Scientist: The target is a PKD domain-containing protein from Nocardioides.

Target sequence: MALPFECMSVPTSLGANPSDLCAPPDPAAPVPVAAAAPGVPGVPGAPAAPAPPQVTSGLVAEALRRVPLPAAVIEVQPPNGRTLVNFDTNFFTAAGDLDRTITLLGQQVDLQISAASYTWVFGDGQSLQTTSPGAAYPQLDVTHRYLGAGEVEVRVDVTYTAQFSVEGGPFAPVPGSVTVAGGPEPLQVVEARPTLVG

Starting minibinder: NSKNPPQDAADMKLELDLKKKTLILSLPDEMDEDDKDFVRKNMPDILPEILKGPATITSKDPYSEDGFSKVRYTYVN

Co-folded model of the target and the binder:
Amino acid sequence: MALPFECMSVPTSLGANPSDLCAPPDPAAPVPVAAAAPGVPGVPGAPAAPAPPQVTSGLVAEALRRVPLPAAVIEVQPPNGRTLVNFDTNFFTAAGDLDRTITLLGQQVDLQISAASYTWVFGDGQSLQTTSPGAAYPQLDVTHRYLGAGEVEVRVDVTYTAQFSVEGGPFAPVPGSVTVAGGPEPLQVVEARPTLVG
Amino acid sequence: NSKNPPQDAADMKLELDLKKKTLILSLPDEMDEDDKDFVRKNMPDILPEILKGPATITSKDPYSEDGFSKVRYTYVN
């Protein structure tokens, strides 16, 4: 293996004329180093570029627990903050599906967040879980009868699930769910007390 | 002491006559019509609770009097 000799190695060989054996031009081709230059002891190939970080469903699940999601507002009929013992008190909420956009690892992540279930807390020790957000009268979709007078606090808690898309790609499910406690509302339960006549 | 002024939507009144077997519901006229309708719809279920026993409404007679929307219910038990 003859090392090519370069006239430009000249500083200490400056006393050497070009007649001192200028190295021929380096036939070392521009470096196809790892690839295809046979006969040169291997220059290792360039290090592999680091893989870009990936947004995984696990990372999105962790981020979802930190996305600010609104506390649901429970709606009550009758609307005056009063109901009667044994009255079919009606409940509903406008809380529903949401869209959010976040950034993870420098990438845009679109979240389609679904209200998967509603937990109605009636304040008398009773509760109900539905997939419906209730409906205003006349539909009476979520109702509850109170058996005793007194003041209660009512709320609806929403359990959300989500799907995510990275940089406009296809949507995939986010594992797990997030439950957000609703805002409590006072409700007075009063007995119907007739005046006796006759 | 003035927790129940006449303009309060919670000022519904009930008058029960056990001999005639009638219940009169009075709802203030200023109460929203959907709220009035909702209260009237619940009366068949409330009447047995008032009476502490079974009762079935046999007639409903709506009328207006003195700033109230009223219904006279007749029942059997």

All structures and outcomes here are model predictions, untested by experiment.

How does a binder mutant with L14M, L18E and F38V fare?

Colleague: It is about level by the score, so the start remains the baseline. In the binder's helix, Phe38 touches target Gln77, Pro78, Phe87, Asn90, Tyr137 and Leu140; valine keeps only Phe87 and Tyr137. Binder Glu18 loses target Leu196, while Met14 adds target Ala192. These contacts don't explain the tie.

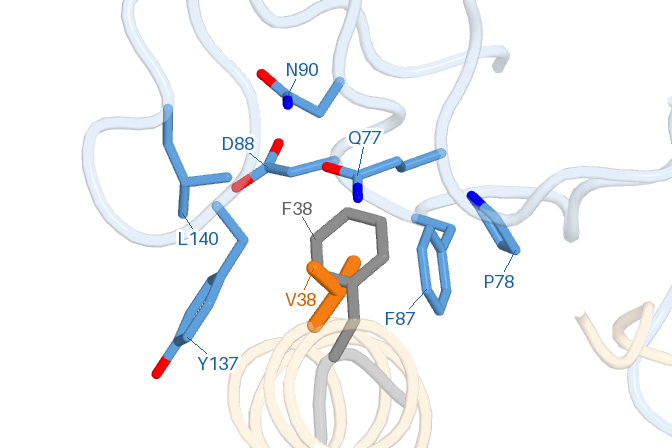
F38V near target Phe87 and Tyr137, with the old side chain gray, the new one orange and target residues blue. Only one of the repeated predictions is pictured each time, with dashes for its possible hydrogen bonds; some don't hold up in repeat predictions, and the text doesn't count them.

Scientist: What about V39I?

Colleague: That mutant is far superior by the score and becomes the baseline. Both side chains rest against target Phe87, but isoleucine's extra carbon may fill the space better. Binder Ala9 and Glu49 also gain contacts with target Leu84 and Val85, respectively.

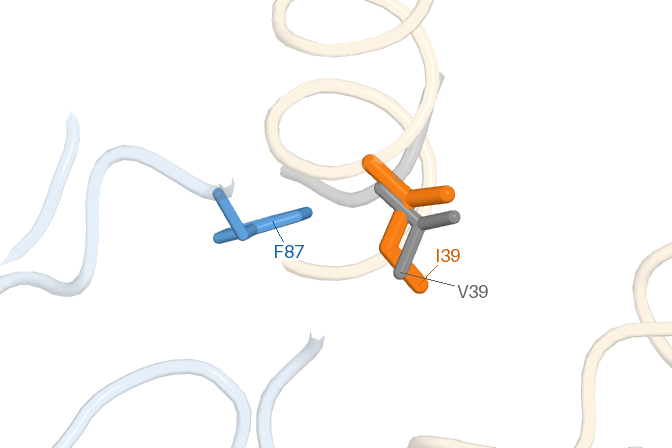
V39I beside target Phe87.

Scientist: And D17F, D35W and F38Y on top of that?

Colleague: By the score, the combination is far inferior. Binder Phe17 still meets target Val197, and Trp35 trades target Pro79 for Pro78. Binder Tyr38 only grazes target Pro78, Phe87 and Asp88, losing phenylalanine's broad packing. The bulky tryptophan may unseat it, though no replacement is isolated.

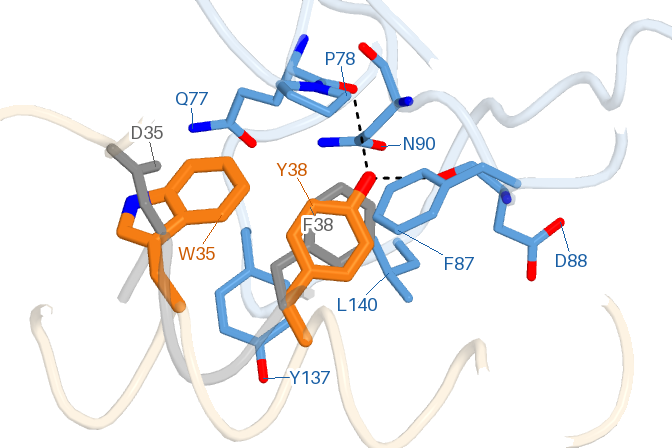
F38Y and D35W with target Pro78, Phe87 and Tyr137.

Scientist: What does L14T do?

Colleague: It is far inferior by the score. Binder Leu14 lies in a strand, packing against target Pro194 and forming a backbone hydrogen bond with target Thr195. The mutant cannot be placed reliably. Perhaps threonine is too short and polar for a site that seems to accept leucine or methionine.

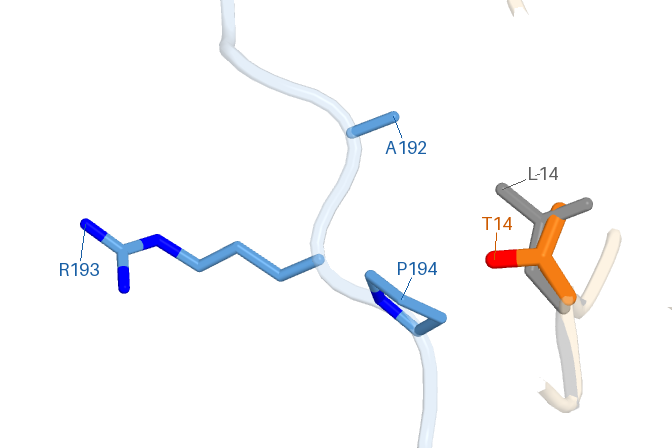
L14T laid onto the baseline's pose, near target Ala192 and Pro194.

Scientist: How about D35S with I46A?

Colleague: The pair is far inferior by the score. Binder Ser35 keeps target Pro79, but position 46, which spans target Leu84 and Phe87, now reaches only Phe87, and the binder shifts. Alanine probably leaves this hydrophobic patch underfilled.

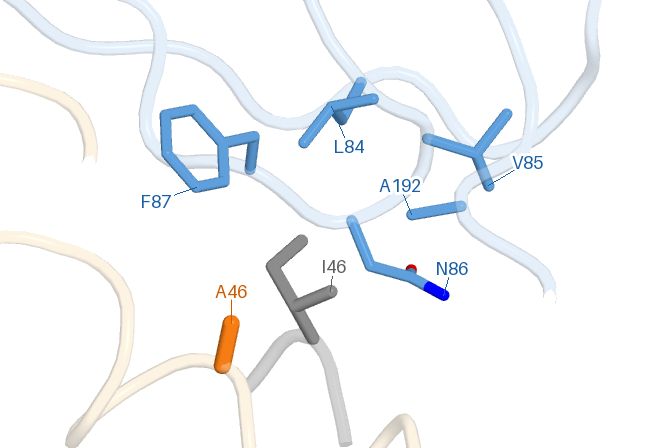
I46A with target Leu84 and Phe87.

Scientist: Suppose the replacements are A10M and I46R.

Colleague: That is also far inferior by the score. Binder Met10 gains target Asn80. Binder Arg46 keeps target Phe87 and hydrogen-bonds to the Asn86 backbone, but gives up Leu84 and approaches target Arg145. Lost packing and repulsion between positive charges may outweigh the gains.

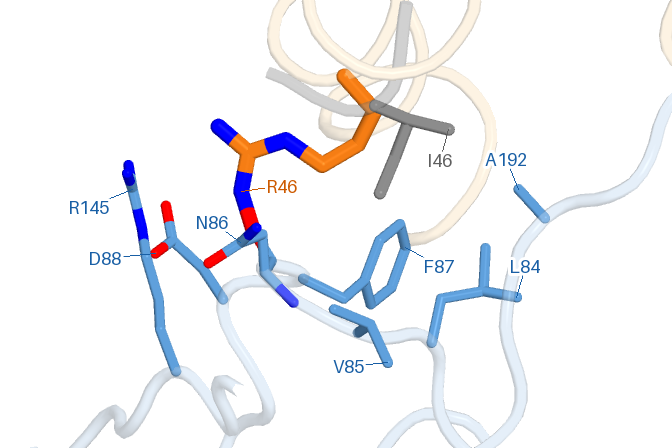
I46R among target Leu84, Asn86, Phe87 and Arg145.

Scientist: What happens with D35M and F38Y?

Colleague: This mutant is superior by the score, and both replacements join the baseline. Binder Met35 stays against target Pro79. Binder Tyr38 retains most of the aromatic packing and adds hydrogen bonds to the target backbone at Gln77, Asp88 and Asn90, presumably through its hydroxyl. Since it sits poorly in the mutant carrying D17F and D35W, its value seems to depend on its surroundings.

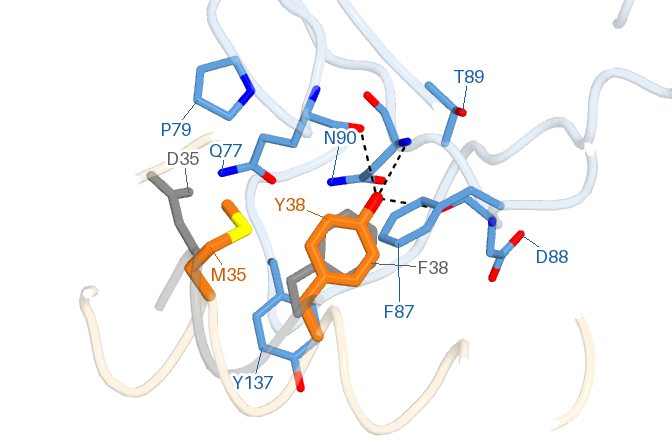
F38Y and D35M with target Gln77, Pro79, Asp88 and Asn90.

Scientist: And I50R?

Colleague: It is far inferior by the score. Binder Ile50 covers target Ala192 and Pro194, whereas arginine merely brushes target Glu191. Binder Leu16 also loses Pro194. A charged side chain seems poorly suited to this nonpolar surface.

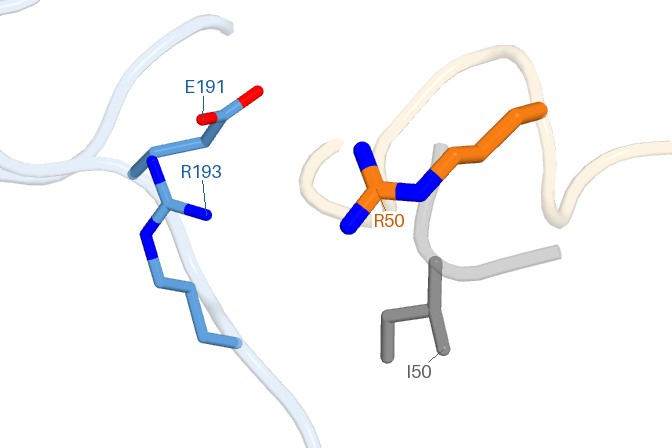
I50R near target Glu191 and Arg193, with the old binder laid onto the new pose.

Scientist: Where does D34N come out?

Colleague: About even by the score, so the baseline stands. Either side chain lies against target Tyr137, suggesting that the charge matters little.

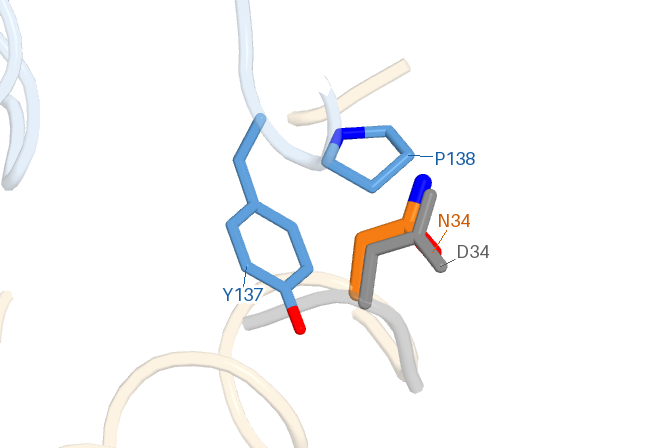
D34N beside target Tyr137 and Pro138.

Scientist: What of D17V, Y38Q and E49T?

Colleague: Together they are far inferior by the score. Binder Gln38 still touches target Phe87, Tyr137 and Leu140, but lacks tyrosine's hydrogen bonds to the backbone. Binder Val17 scarcely reaches target Val197, and Thr49 exchanges packing on target Val85 and Asn86 for a hydrogen bond to Asn86. Any of these losses could contribute.

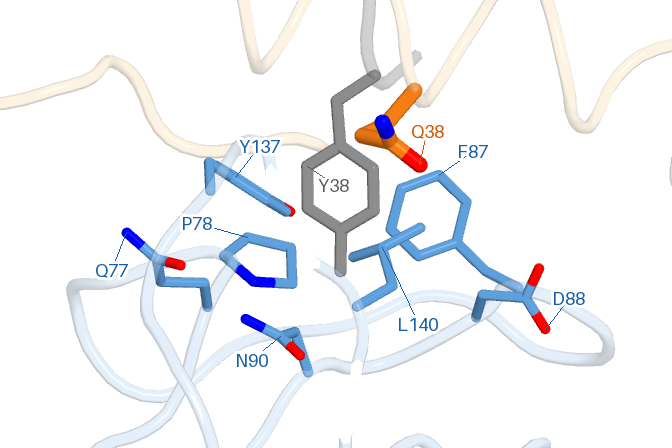
Y38Q with target Phe87, Tyr137 and Leu140.

Scientist: Take Y38M, I46Y and I50M.

Colleague: By the score, that mutant is far inferior. Binder Met38 keeps only target Phe87 and Tyr137, without the hydrogen bonds. Binder Tyr46 leaves target Leu84 and Phe87 for Asn86 and Ala192, while binder Met50 holds Pro194 but loses Ala192. Hydrophobic character alone appears insufficient without a matching shape.

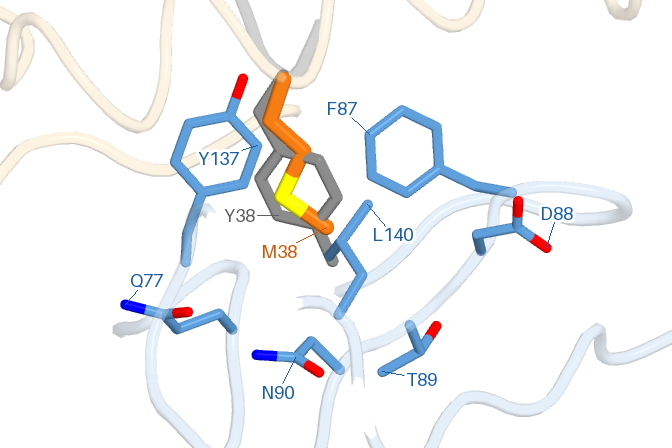
Y38M near target Gln77, Phe87 and Tyr137.

Scientist: How does D37V compare?

Colleague: It is inferior by the score. Binder Asp37 leans on target Tyr137, and valine makes only glancing contact. That loss, or valine's modest helix propensity, may be responsible.

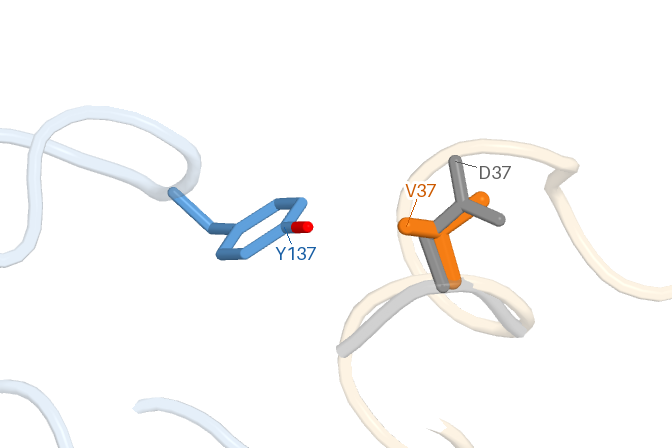
D37V beside target Tyr137.

Scientist: And D29E?

Colleague: It is essentially tied by the score and is not kept. This binder loop position makes no lasting target contact with either side chain.

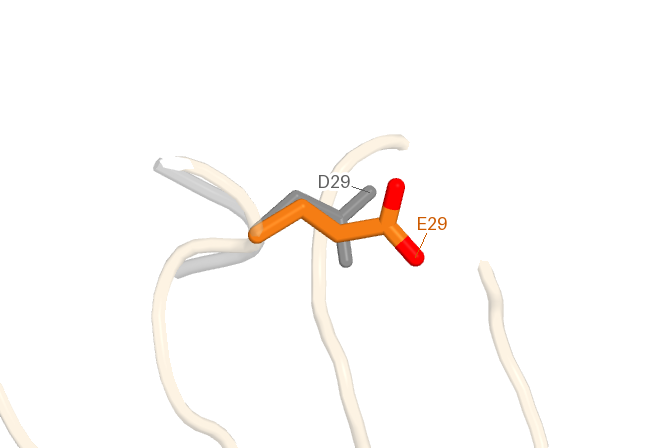
D29E, with no target residue close enough to draw.

Scientist: What comes of N42W with D45N?

Colleague: The mutant is far inferior by the score. Binder Asn42 hydrogen-bonds to the backbone of target Asp88; tryptophan bonds to that of Asn86 instead and presses against target Arg145. Binder position 45 loses its salt bridge to Arg145 and hardly meets Asn86. The large ring may displace its neighbor, but the two effects aren't separated.

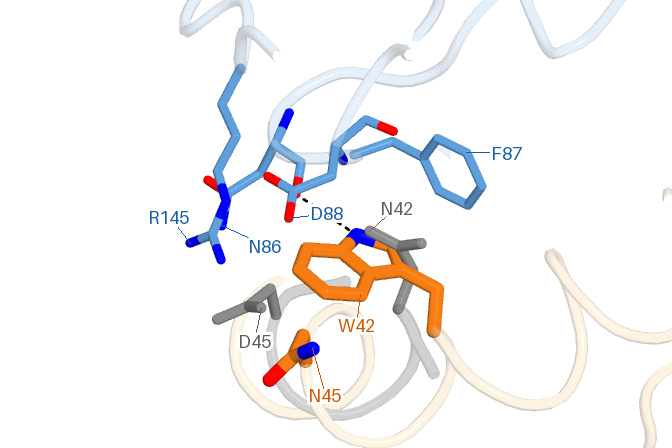
N42W and D45N with target Asn86, Asp88 and Arg145.

Scientist: What about M35V?

Colleague: That replacement is inferior by the score. Binder Met35 reaches target Pro79, while valine has no stable contact. Serine and aspartate reach it too, so valine's branched shape may matter more than its length.

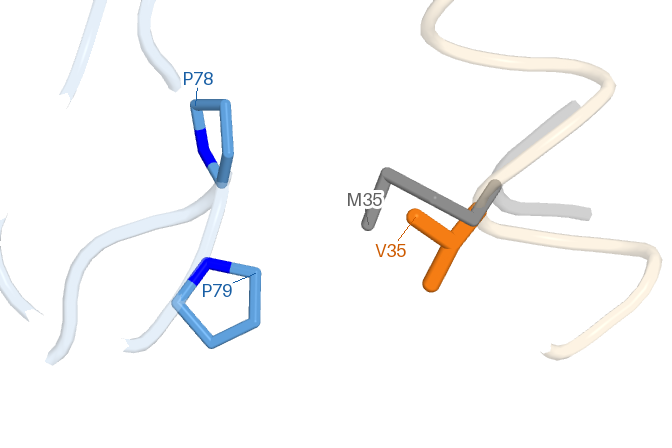
M35V near target Pro78 and Pro79.

Scientist: And D17L, D34Y and Y38S?

Colleague: They are far inferior by the score. In the baseline, binder Asp17 touches target Val197, and binder Asp34 and Tyr38 share target Tyr137. The mutant's placement is too uncertain to assign contacts. Removing the Tyr38 ring and its hydrogen bonds is a plausible cause, though not an isolated one.

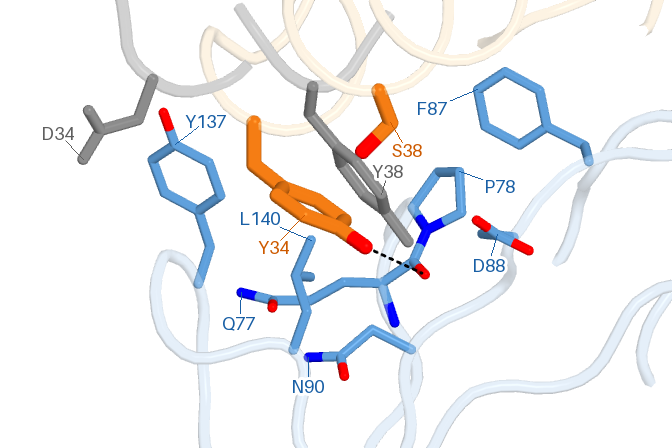
Y38S and D34Y with target Phe87, Tyr137 and Leu140.

Scientist: How do A9I, D45N and E49I fare?

Colleague: This mutant is superior by the score and becomes the baseline. In a binder loop, Ile9 keeps target Pro78 and Leu84 and trades Phe87 for Arg82 and Thr83, while neighboring binder Asp8 swaps a salt bridge with target Arg82 for a hydrogen bond to Asn80. Binder Asn45 replaces its position's salt bridge with hydrogen bonds to target Asp88 and Arg145; a neutral amide may suit those opposite charges. Binder Ile49 retains target Val85 and Asn86. The credit belongs to the set.

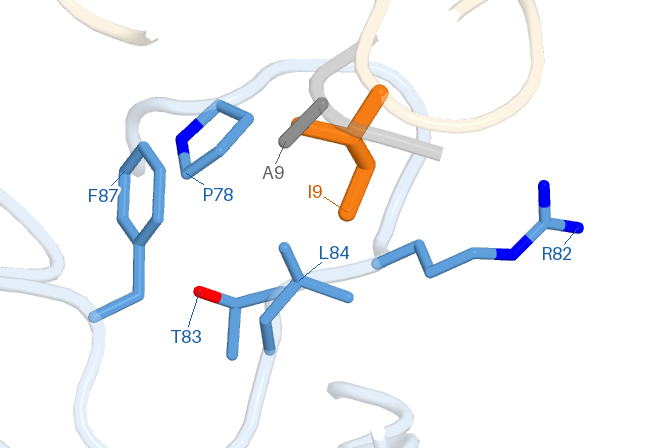
A9I among target Pro78, Arg82, Thr83 and Leu84.

Scientist: And I9A, E15D and N45S?

Colleague: By the score, that is inferior. Binder Ala9 loses target Arg82, Thr83 and Leu84. Binder Ser45 bonds to target Asn86 but not Asp88 or Arg145, and binder Asp15 keeps target Val197. The shorter side chains at 9 and 45 are the likelier causes.

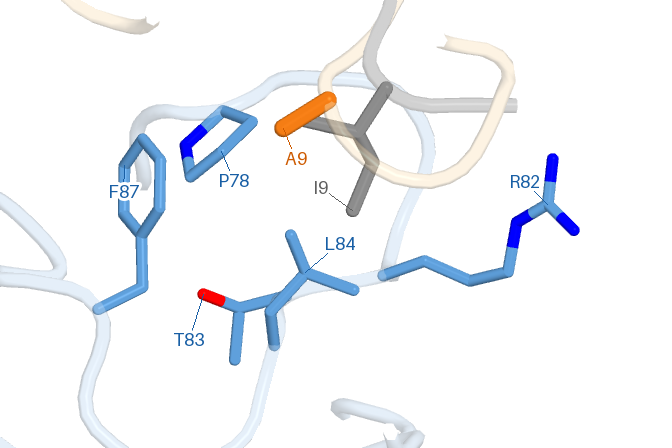
I9A with target Pro78, Arg82, Leu84 and Phe87.

Scientist: Which design is best overall?

Colleague: The one carrying A9I, D35M, F38Y, V39I, D45N and E49I. It is far superior to the start by the score, and its interface is predicted with confidence.

Its sequence: NSKNPPQDIADMKLELDLKKKTLILSLPDEMDEDMKDYIRKNMPNILPIILKGPATITSKDPYSEDGFSKVRYTYVN

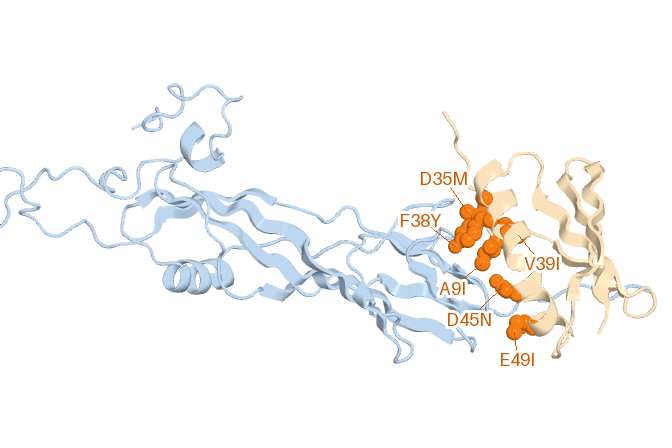
The whole final complex, with the target pale blue, the binder pale orange and side chains that differ from the start as orange spheres.

Scientist: So what does this target want from a binder?

Colleague: The predictions favor a helix fitted closely around target Phe87, with isoleucine at binder positions 39 and 46, and Tyr38 combining ring packing with hydrogen bonds to the target backbone. Binder Asn42 and Asn45 supply compact polar groups near target Asp88, while binder Met35 and Asp37 meet target Pro79 and Tyr137, respectively.

They also favor a binder strand paired with target Thr195 and Val197, with nonpolar binder Leu14, Leu16 and helical Ile50 covering target Pro194. Binder Ile9 and Ile49 pack around target Leu84 and Val85, though their support comes only from combined replacements.

They disfavor arginine at binder positions 46 and 50, threonine at 14, and valine at 35 or 37. With less certainty, they also argue against alanine at 46, tryptophan at 35 or 42, and giving up a well-seated Tyr38.